Researcher: A glutamate lies among hydrophobic neighbours on a helix of our target, a PTS-regulatory domain protein from an unclassified Geomicrobium. The binder is a nanobody, and both chains are numbered sequentially, without an antibody numbering scheme.

The target is: MSIQERLELLLNGDVISQKAASITSKAADRLPKNASTDHVTMLVTHLATALTRMERGEELDKPAPALVKEVEAMSIKPEIQNELVWIEEQVGSNLPEEERIFLKIHYATLFNQ

The starting nanobody is: QVKLEESGGGLVQAGGSLRLSCAASGSTIFISKTGWFRQAPGKEREFVADINIFDSGKYYADSVKGRFTIYRDNYKNTVYLQMNSLKPEDTAVYYCNAHNFKTGEDYWGQGTQVTVSS

A model of the two together, with the target as the first chain:
């Protein structure tokens, strides 16, 4: 299943908004061309869902405190930080710290960290 | 790198309940799913349930839907399997499994015996 087909399924089910789908599609286009399809699919599903919940004022999933500590100890490649900043620019606001933790994990895999 | 320790198995009468626990230690940063498989004597290991850490999705084998509930304690790095309305065919060794989505590796506990008598 392609990334576009995945987003269309989520849109048709009203799981994600059109705005979230648009931002997520652009985020996927920014990834390395050799990124694993499975990892890209996991990022796309997570990001589009999270952005939609933020837009609708719904609660986001929270990472376990032990996971937060592990991620905070990780040296994040500059490319990953650039992606997070880019997403915040598209959204027009800062991402909740809890969501930044999950995104760092996804991007670490995608950028071979 | 991850170590899994199961507990909560035992002997129970049909219709009874047990709660299994799987405690994870070590690095969990790339673990996307934690769950349970089981193996009865002379049978292949089969999927029971798992929980996805990123979307909180819970997935169950058809044979346990409505009777078993998987959940996690966000504070303790522990996943639980609540097993209700147990049947003799649920008798098996239950194994905790964790999947590393970065490497594709699976980690397994040593197993805990569940025996359901009629």
């Amino acid at each position: 299943m392609s990334i576009q087909e995945r987003l269309e399924l989520l849109l048709n089910g009203d799981v994600i908004s059109q705005k979230a789908a648009s931002i997520t599609s652009k985020a996927a286009d920014r990834l390395p061309k050799n990124a694993s399809t499975d990892h890209v699919t996991m990022l796309v599903t997570h990001l589009a869902t999270a952005l939609t919940r933020m837009e609708r004022g719904e609660e986001l999933d929270k990472p376990a405190p032990a996971l937060v500590k592990e991620v905070e100890a990780m040296s994040i490649k500059p490319e990953i930080q650039n992606e997070l900043v880019w997403i915040e620019e598209q959204v027009g606001s800062n991402l909740p710290e809890e969501e930044r933790i999950f995104l760092k994990i996804h991007y670490a895999t995608l950028f071979n960290q | 790198q991850v170590k899994l320790e199961e507990s909560g198995g035992g002997l129970v009468q049909a219709g009874g309940s047990l709660r299994l626990s799987c405690a994870a230690s070590g690095s969990t940063i790339f673990i996307s799913k934690t769950g349970w498989f089981r193996q009865a004597p002379g049978k292949e290991r089969e999927f029971v349930a798992d929980i996805n850490i990123f979307d909180s999705g819970k997935y169950y084998a058809d044979s346990v839907k409505g009777r078993f509930t998987i959940y996690r304690d966000n504070y303790k790095n522990t996943v639980y399997l609540q097993m209700n309305s147990l049947k003799p065919e649920d008798t098996a060794v239950y194994y905790c499994n964790a999947h590393n989505f970065k490497t594709g590796e699976d980690y397994w506990g040593q197993g805990t015996q569940v025996t359901v008598s009629s």

Modeller: Every structure here is computed, as is every verdict on whether binding rises, falls or holds. Each round mutates the template, meaning the best design so far.

Researcher: The opening round is Phe101Ile, in the binder's CDR3. What does the phenylalanine touch?

Modeller: Nothing can be assigned, because the starting design has no reliable placement on the target. Isoleucine scores below the template, and the placement stays uncertain.

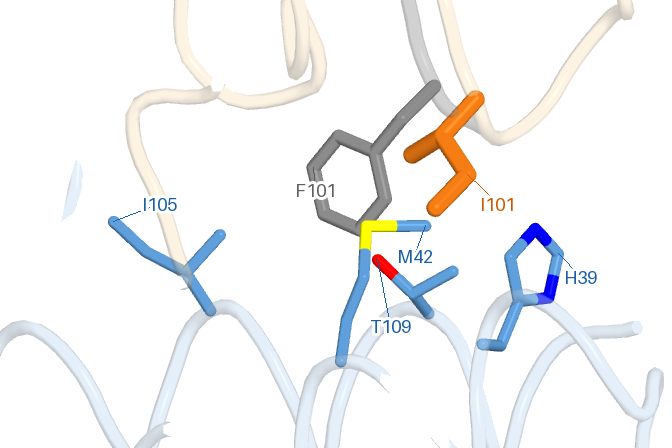
Phe101Ile near target His39, Met42, Ile105 and Thr109, with the old side chain gray, the new one orange and target residues blue. These views use one predicted model apiece and draw its polar contacts as dashes; only those that persist from model to model count as bonds in the text.

Researcher: What about Gly26Tyr, in CDR1?

Modeller: The glycine has no known partner either. Adding the ring is expected to hurt, and no dependable binding mode emerges to explain why.

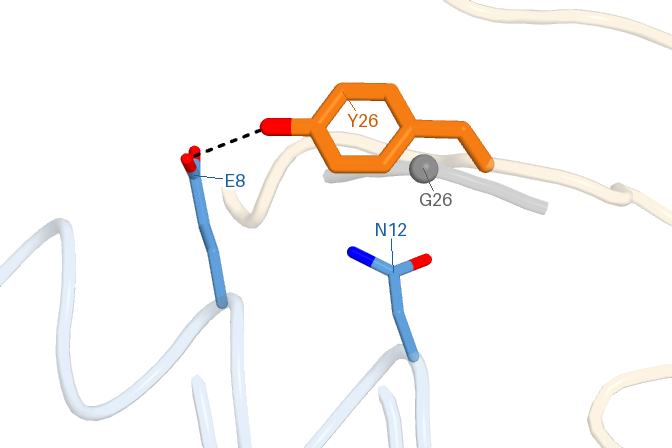
Gly26Tyr near target Glu8 and Asn12, with the old binder laid onto the new pose.

Researcher: And Gly26Pro + Phe30Ile + Ile53Ser + Phe101Tyr, across all three loops?

Modeller: None of the old residues has a defined contact. The set is predicted to be harmful. The binder remains unplaced, and no single mutation can be blamed.

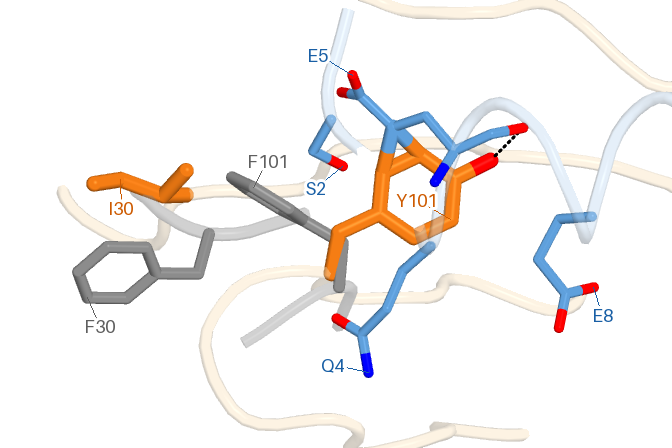
Phe101Tyr and Phe30Ile near target Ser2, Gln4, Glu5 and Glu8, with the old binder laid onto the new pose.

Researcher: How does Ser27Thr + Ile29Val + Ser56Glu + Phe101Tyr fare?

Modeller: The original contacts are again unknown. This combination scores below the template, without a trustworthy interface to interpret.

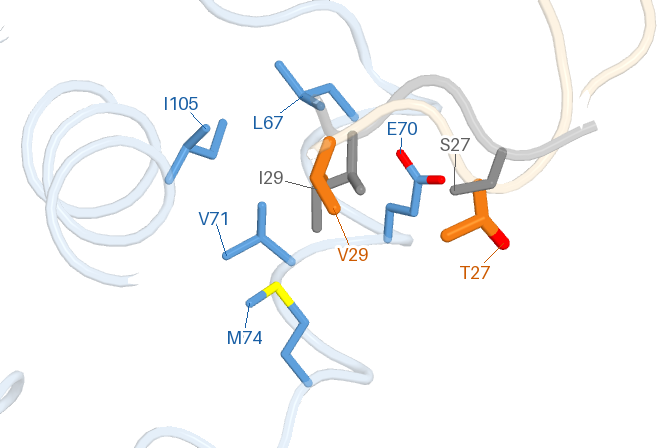
Ile29Val and Ser27Thr near target Leu67, Glu70, Val71, Met74 and Ile105.

Researcher: Phe101Val swaps the unplaced ring for a short, branched side chain.

Modeller: That is expected to hurt. The pose is unresolved, but as with isoleucine, hydrophobicity alone seems a poor substitute for the ring.

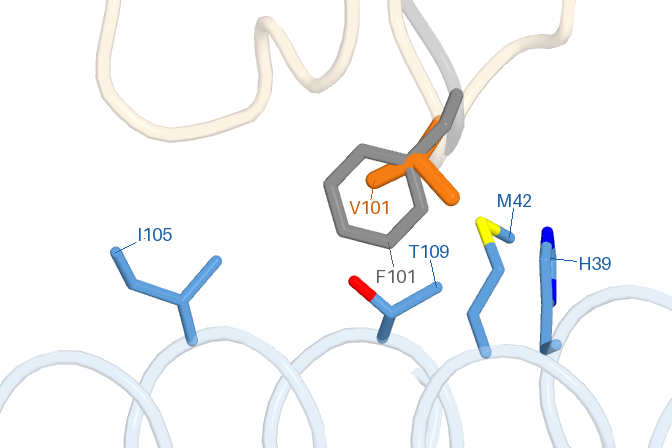
Phe101Val near target His39, Met42, Ile105 and Thr109.

Researcher: What does Ser56Asp do in CDR2?

Modeller: The serine has no established partner. Aspartate is predicted to be harmful, and without a credible pose I cannot tie that to its charge.

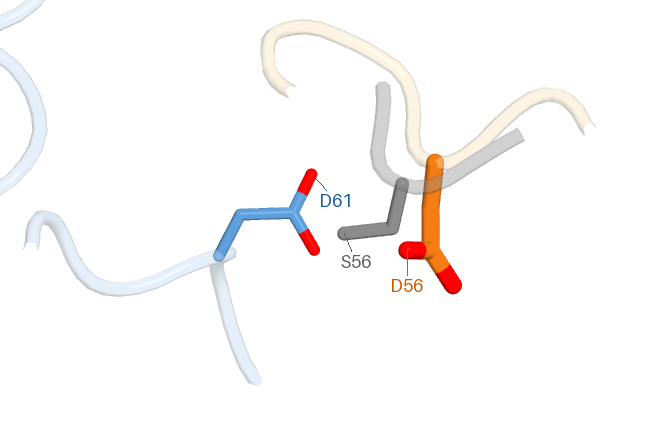
Ser56Asp near target Asp61.

Researcher: Phe30Tyr adds a hydroxyl to a CDR1 ring whose contacts are undefined.

Modeller: It is predicted to be harmless, scoring about level with the template, which stays unchanged. Tyr30 rests against target Ile105, suggesting that an aromatic ring suits that hydrophobic spot.

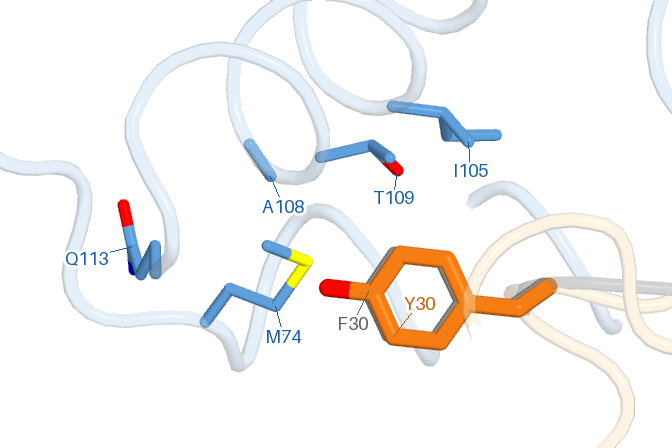
Phe30Tyr near target Met74, Ile105, Ala108 and Thr109.

Researcher: And Phe101Gln, replacing the unplaced ring with a polar amide?

Modeller: Glutamine scores below the template and leaves the pose in doubt. Neither aliphatic nor polar replacements have matched phenylalanine.

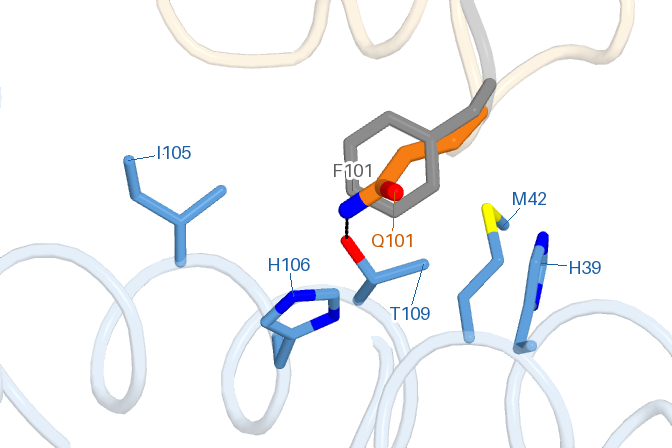
Phe101Gln near target His39, Met42, Ile105, His106 and Thr109.

Researcher: What happens with Thr28Phe, in CDR1?

Modeller: The threonine has no assignable contact. Phenylalanine scores far above the template and is carried forward. The binder now has a defined pose, with Phe28 against target Ala66 and its backbone hydrogen-bonded to target Glu70. A larger hydrophobic side chain may help seat the loop along this helix.

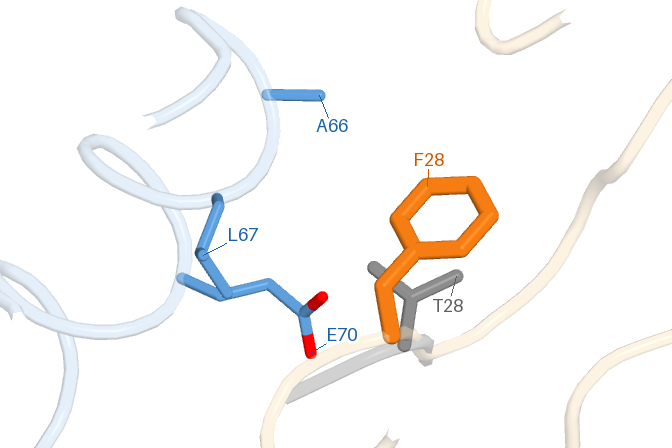
Thr28Phe near target Ala66, Leu67 and Glu70.

Researcher: Take Ile29Leu + Phe54Gly + Asp55Asn + Thr103Ile. What do the old residues touch?

Modeller: Ile29 meets target Leu67, Glu70, Val71 and Met74, with a backbone bond to Glu70. Phe54 covers target Met42, Phe102, Ile105 and His106. Asp55 grazes target Arg53 and Asp61, while Thr103 has no lasting partner.

The set is expected to help and becomes the template. Leu29 keeps its Glu70 and Met74 contacts, trading Leu67 and Val71 for Ile105. Gly54 gives up the ring's packing but bonds through its backbone to Asp61. Asn55 brushes target Thr49, Arg53 and Asp61, Ile103 stays free, and binder Lys102 loses a bond to the backbone of target Gln113. Removing bulk and negative charge may let CDR2 approach Asp61, though no mutation can be credited alone.

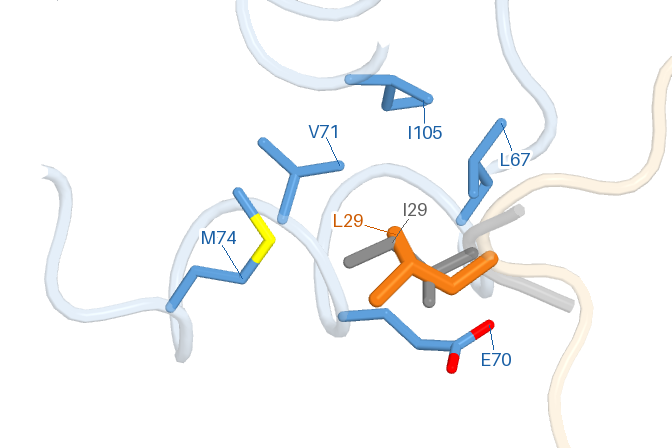
Ile29Leu near target Leu67, Glu70, Val71, Met74 and Ile105.

Researcher: Gly104Asn changes a CDR3 residue with no persistent target contact.

Modeller: It is predicted to be helpful and joins the template. Asn104 makes no persistent contact either, so the interface doesn't explain the gain. An effect on loop shape is possible.

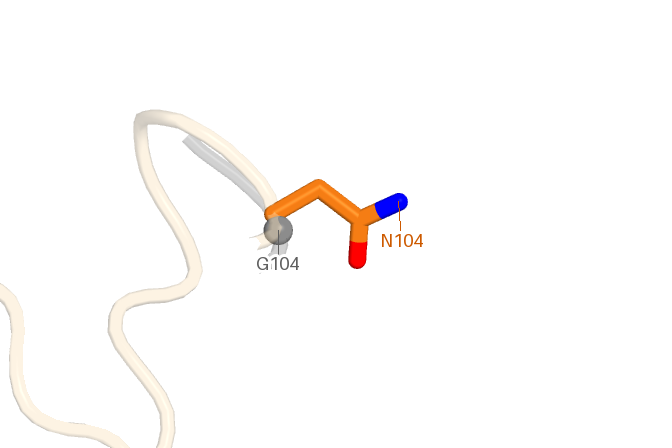
Gly104Asn, with no target residue close enough to be drawn.

Researcher: What about Phe28Leu + Leu29Ile + Gly54Phe + Lys102Arg?

Modeller: Phe28, Leu29 and Gly54 have the contacts just described, and Lys102 lies against target Thr109 with a backbone bond to target His39. The variant scores far below the template.

Leu28 keeps only the Glu70 bond, while Ile29 and Phe54 resume their earlier packing, without position 54's bond to Asp61. Arg102 keeps Thr109 but exchanges the His39 bond for one to the Gln113 backbone. Elsewhere, binder Phe30 leaves Thr109, binder Phe101 leaves His106, and binder Asn55 loses a backbone bond to Arg53. The restored ring may crowd Phe101, which uses the same surface, but these mutations can't be separated here.

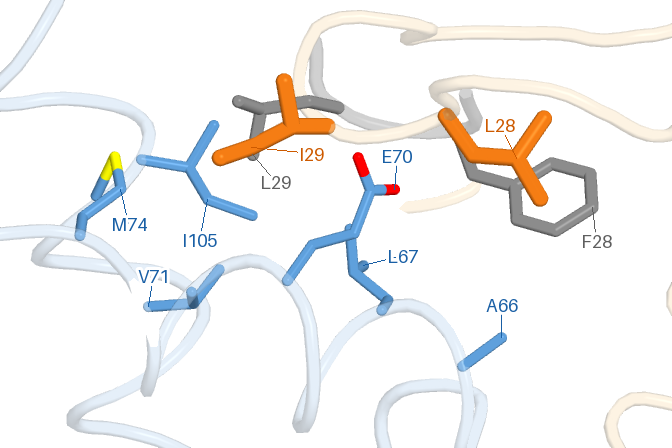
Leu29Ile and Phe28Leu near target Ala66, Leu67, Glu70, Val71 and Met74.

Researcher: And Phe30Leu?

Modeller: Phe30 sits against target Ile105, Ala108 and Thr109. Leucine is expected to hurt badly, and the pose becomes unreliable. Since tyrosine is tolerated in the starting design, this patch probably needs a broad aromatic face.

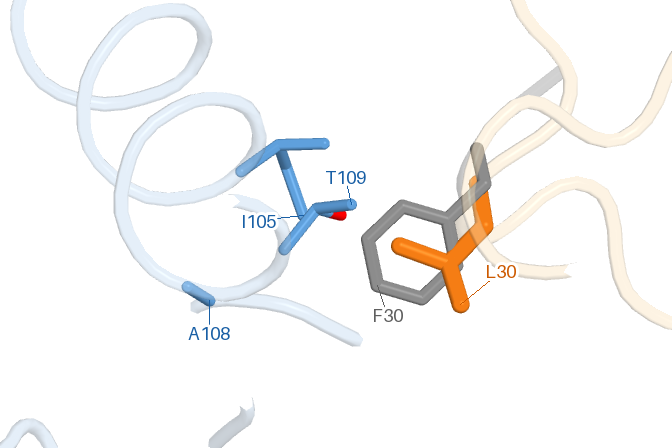
Phe30Leu near target Ile105, Ala108 and Thr109.

Researcher: What does Phe28Leu do by itself?

Modeller: Phe28 touches target Ala66 and bonds through its backbone to Glu70. Leucine scores above the template and replaces it. The bond survives while the Ala66 contact goes, so the ring appears dispensable, although the contacts don't show why leucine is preferred. This also points to the other mutations as the trouble in the set containing Lys102Arg.

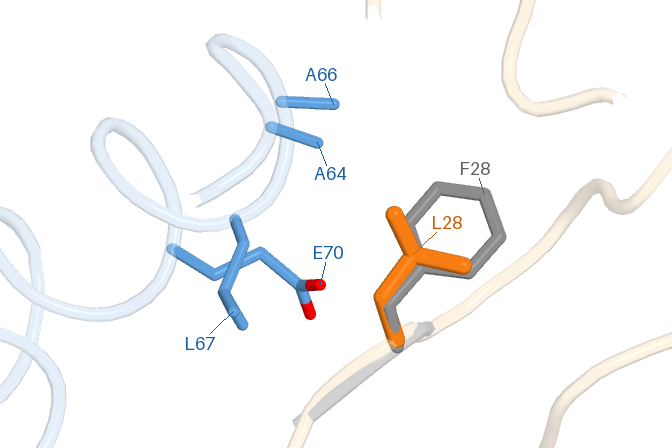
Phe28Leu near target Ala64, Ala66, Leu67 and Glu70.

Researcher: Ser27Phe is next door. What is the serine doing?

Modeller: It hydrogen-bonds to target Glu70. The mutation is predicted to be very harmful, and the binder loses its defined placement. Phenylalanine has no hydroxyl to offer the carboxylate, and its bulk may obstruct the neighbouring backbone bonds.

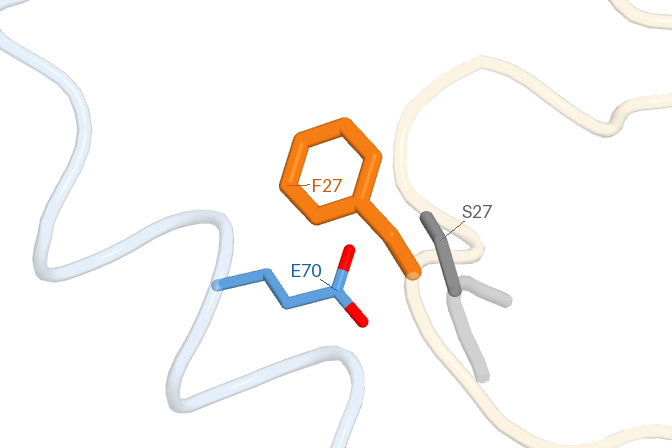
Ser27Phe near target Glu70.

Researcher: How about Phe101His?

Modeller: Phe101 spans target Met42, Ile105, His106 and Thr109, with a backbone bond to His39. Histidine scores far below the template. It retains only Met42. The binder also loses Phe30's contact with Thr109, Gly54's bond to Asp61 and Lys102's bond to His39, although Lys102 gains one to the Gln113 backbone. A smaller, polar ring probably fills this surface poorly. Together with isoleucine, valine and glutamine, it suggests a need for a large, nonpolar aromatic group.

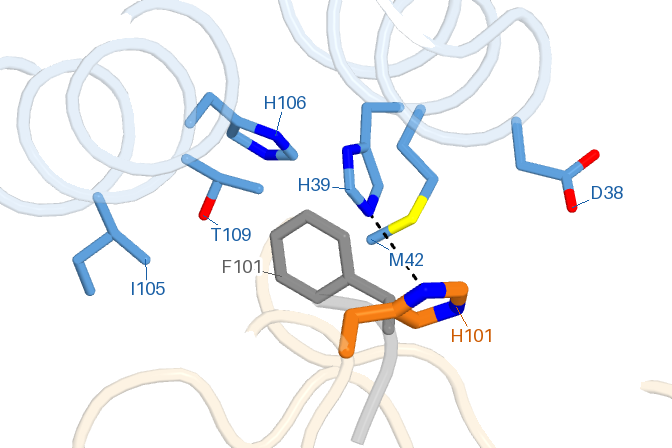
Phe101His near target His39, Met42, Ile105, His106 and Thr109.

Researcher: Ser27Glu changes the serine that bonds to target Glu70.

Modeller: It is expected to hurt severely, and no reliable pose remains. Glutamate would bring negative charge beside another carboxylate. Like phenylalanine, it is also larger than serine and lacks the hydroxyl, so a small hydrogen-bond donor seems to matter.

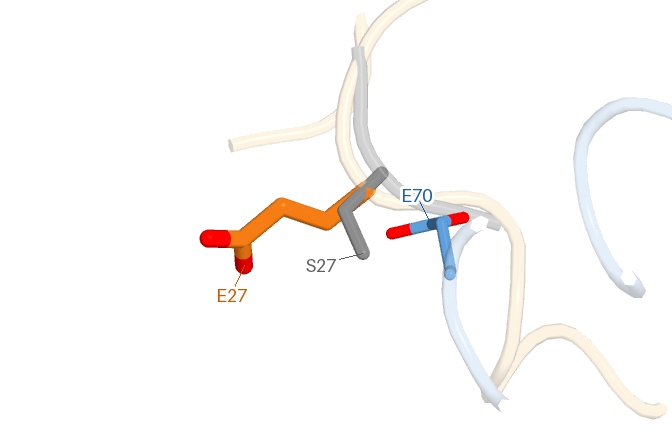
Ser27Glu near target Glu70, with the variant laid onto the earlier design's pose.

Researcher: And Ser32Arg, in CDR1?

Modeller: Ser32 only skims target Met42. Arginine is predicted to be strongly harmful. It does settle against Met42, and binder Asn55 and Ser56 gain backbone bonds to Asp61, but framework Asn74 loses its contact with target Ala64. Those changes hardly explain so large a drop. Perhaps a long, charged side chain fits poorly beside the methionine.

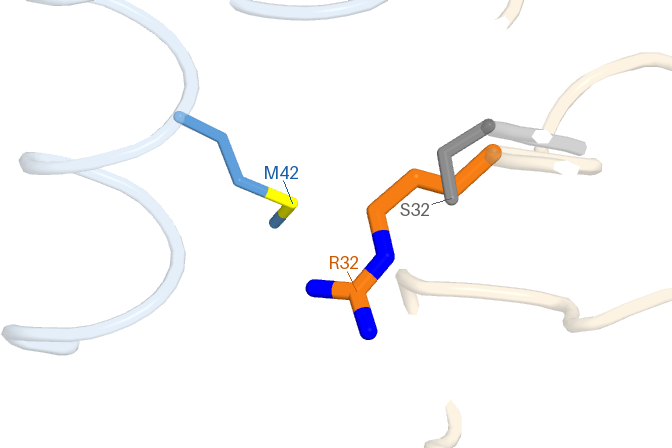
Ser32Arg near target Met42.

Researcher: What comes of Phe30Trp + Ile53Glu + Gly54Gln + Phe101Thr?

Modeller: Phe30 and Phe101 share the target's Ile105 and Thr109 surface, Ile53 lightly touches target Asp61 and Phe102, and Gly54 bonds to Asp61. The combination scores far below the template.

Trp30 keeps Ile105 and Ala108 but trades Thr109 for Met74, and Glu53 merely brushes Phe102. Gln54 moves to target Phe102 and His106, hydrogen-bonding to His106 and, through its backbone, to His46. Thr101 has only a bond to His39. Binder Lys102 switches its bond from His39 to Gln113, Asn55 loses its bond to Arg53, and framework Arg72 loses its salt bridge with Asp61. Losing the ring at 101 is a plausible cause, given the single mutations there, but this round doesn't isolate it.

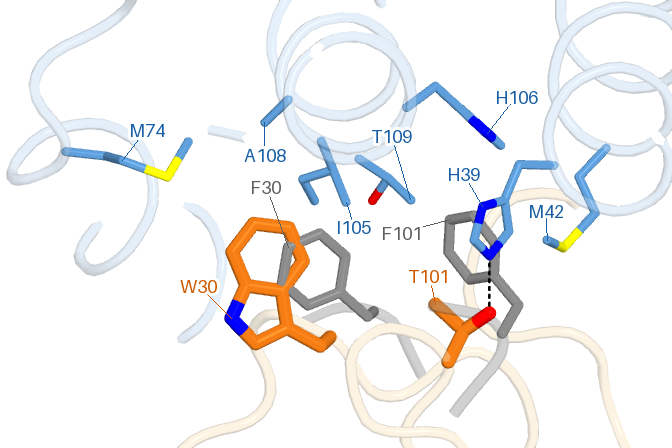
Phe101Thr and Phe30Trp near target His39, Met42, Met74, Ile105, His106 and Thr109.

Researcher: Which design is best overall?

Modeller: The one carrying Thr28Leu + Ile29Leu + Phe54Gly + Asp55Asn + Thr103Ile + Gly104Asn. It scores far above the start, with a confidently predicted interface.

Its sequence is: QVKLEESGGGLVQAGGSLRLSCAASGSLLFISKTGWFRQAPGKEREFVADINIGNSGKYYADSVKGRFTIYRDNYKNTVYLQMNSLKPEDTAVYYCNAHNFKINEDYWGQGTQVTVSS

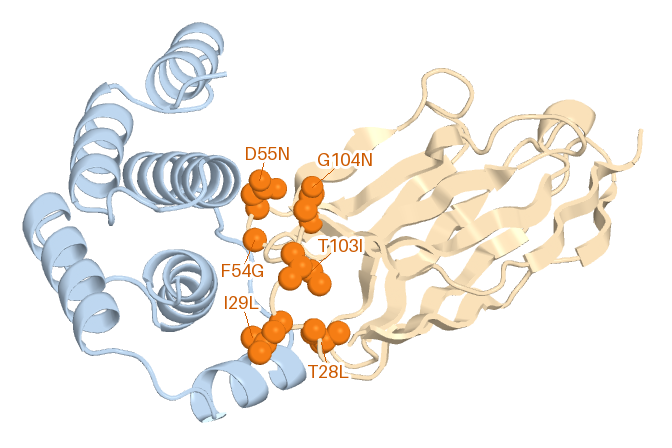
The final complex, with the target pale blue, the binder pale orange and side chains that differ from the start as orange spheres.

Researcher: So what does this target want from a binder?

Modeller: The predictions favor surrounding target Glu70 with hydrogen bonds from a small Ser27 and the backbones of Leu28 and Leu29. Position 28 prefers a sizeable hydrophobic residue, and Leu29 reaches target Met74 and Ile105.

They also favor aromatic rings on the target helix bearing Ile105 and Thr109, with Phe30 extending to Ala108 and Phe101 to Met42 and His106. The backbones of binder Phe101 and Lys102 hold target His39.

Around target Asp61, they favor a compact, polar CDR2. Gly54 and Ser56 bond to it, framework Arg72 supplies a salt bridge, and Asn55 bonds to target Arg53, though Gly54 and Asn55 are supported only as part of a set. Framework Asn74 and Tyr75 extend the interface along target Lys62, Ala64 and Pro65.

The predictions argue against bulk or negative charge at binder position 27, leucine at 30, arginine at 32, and smaller or polar replacements for Phe101.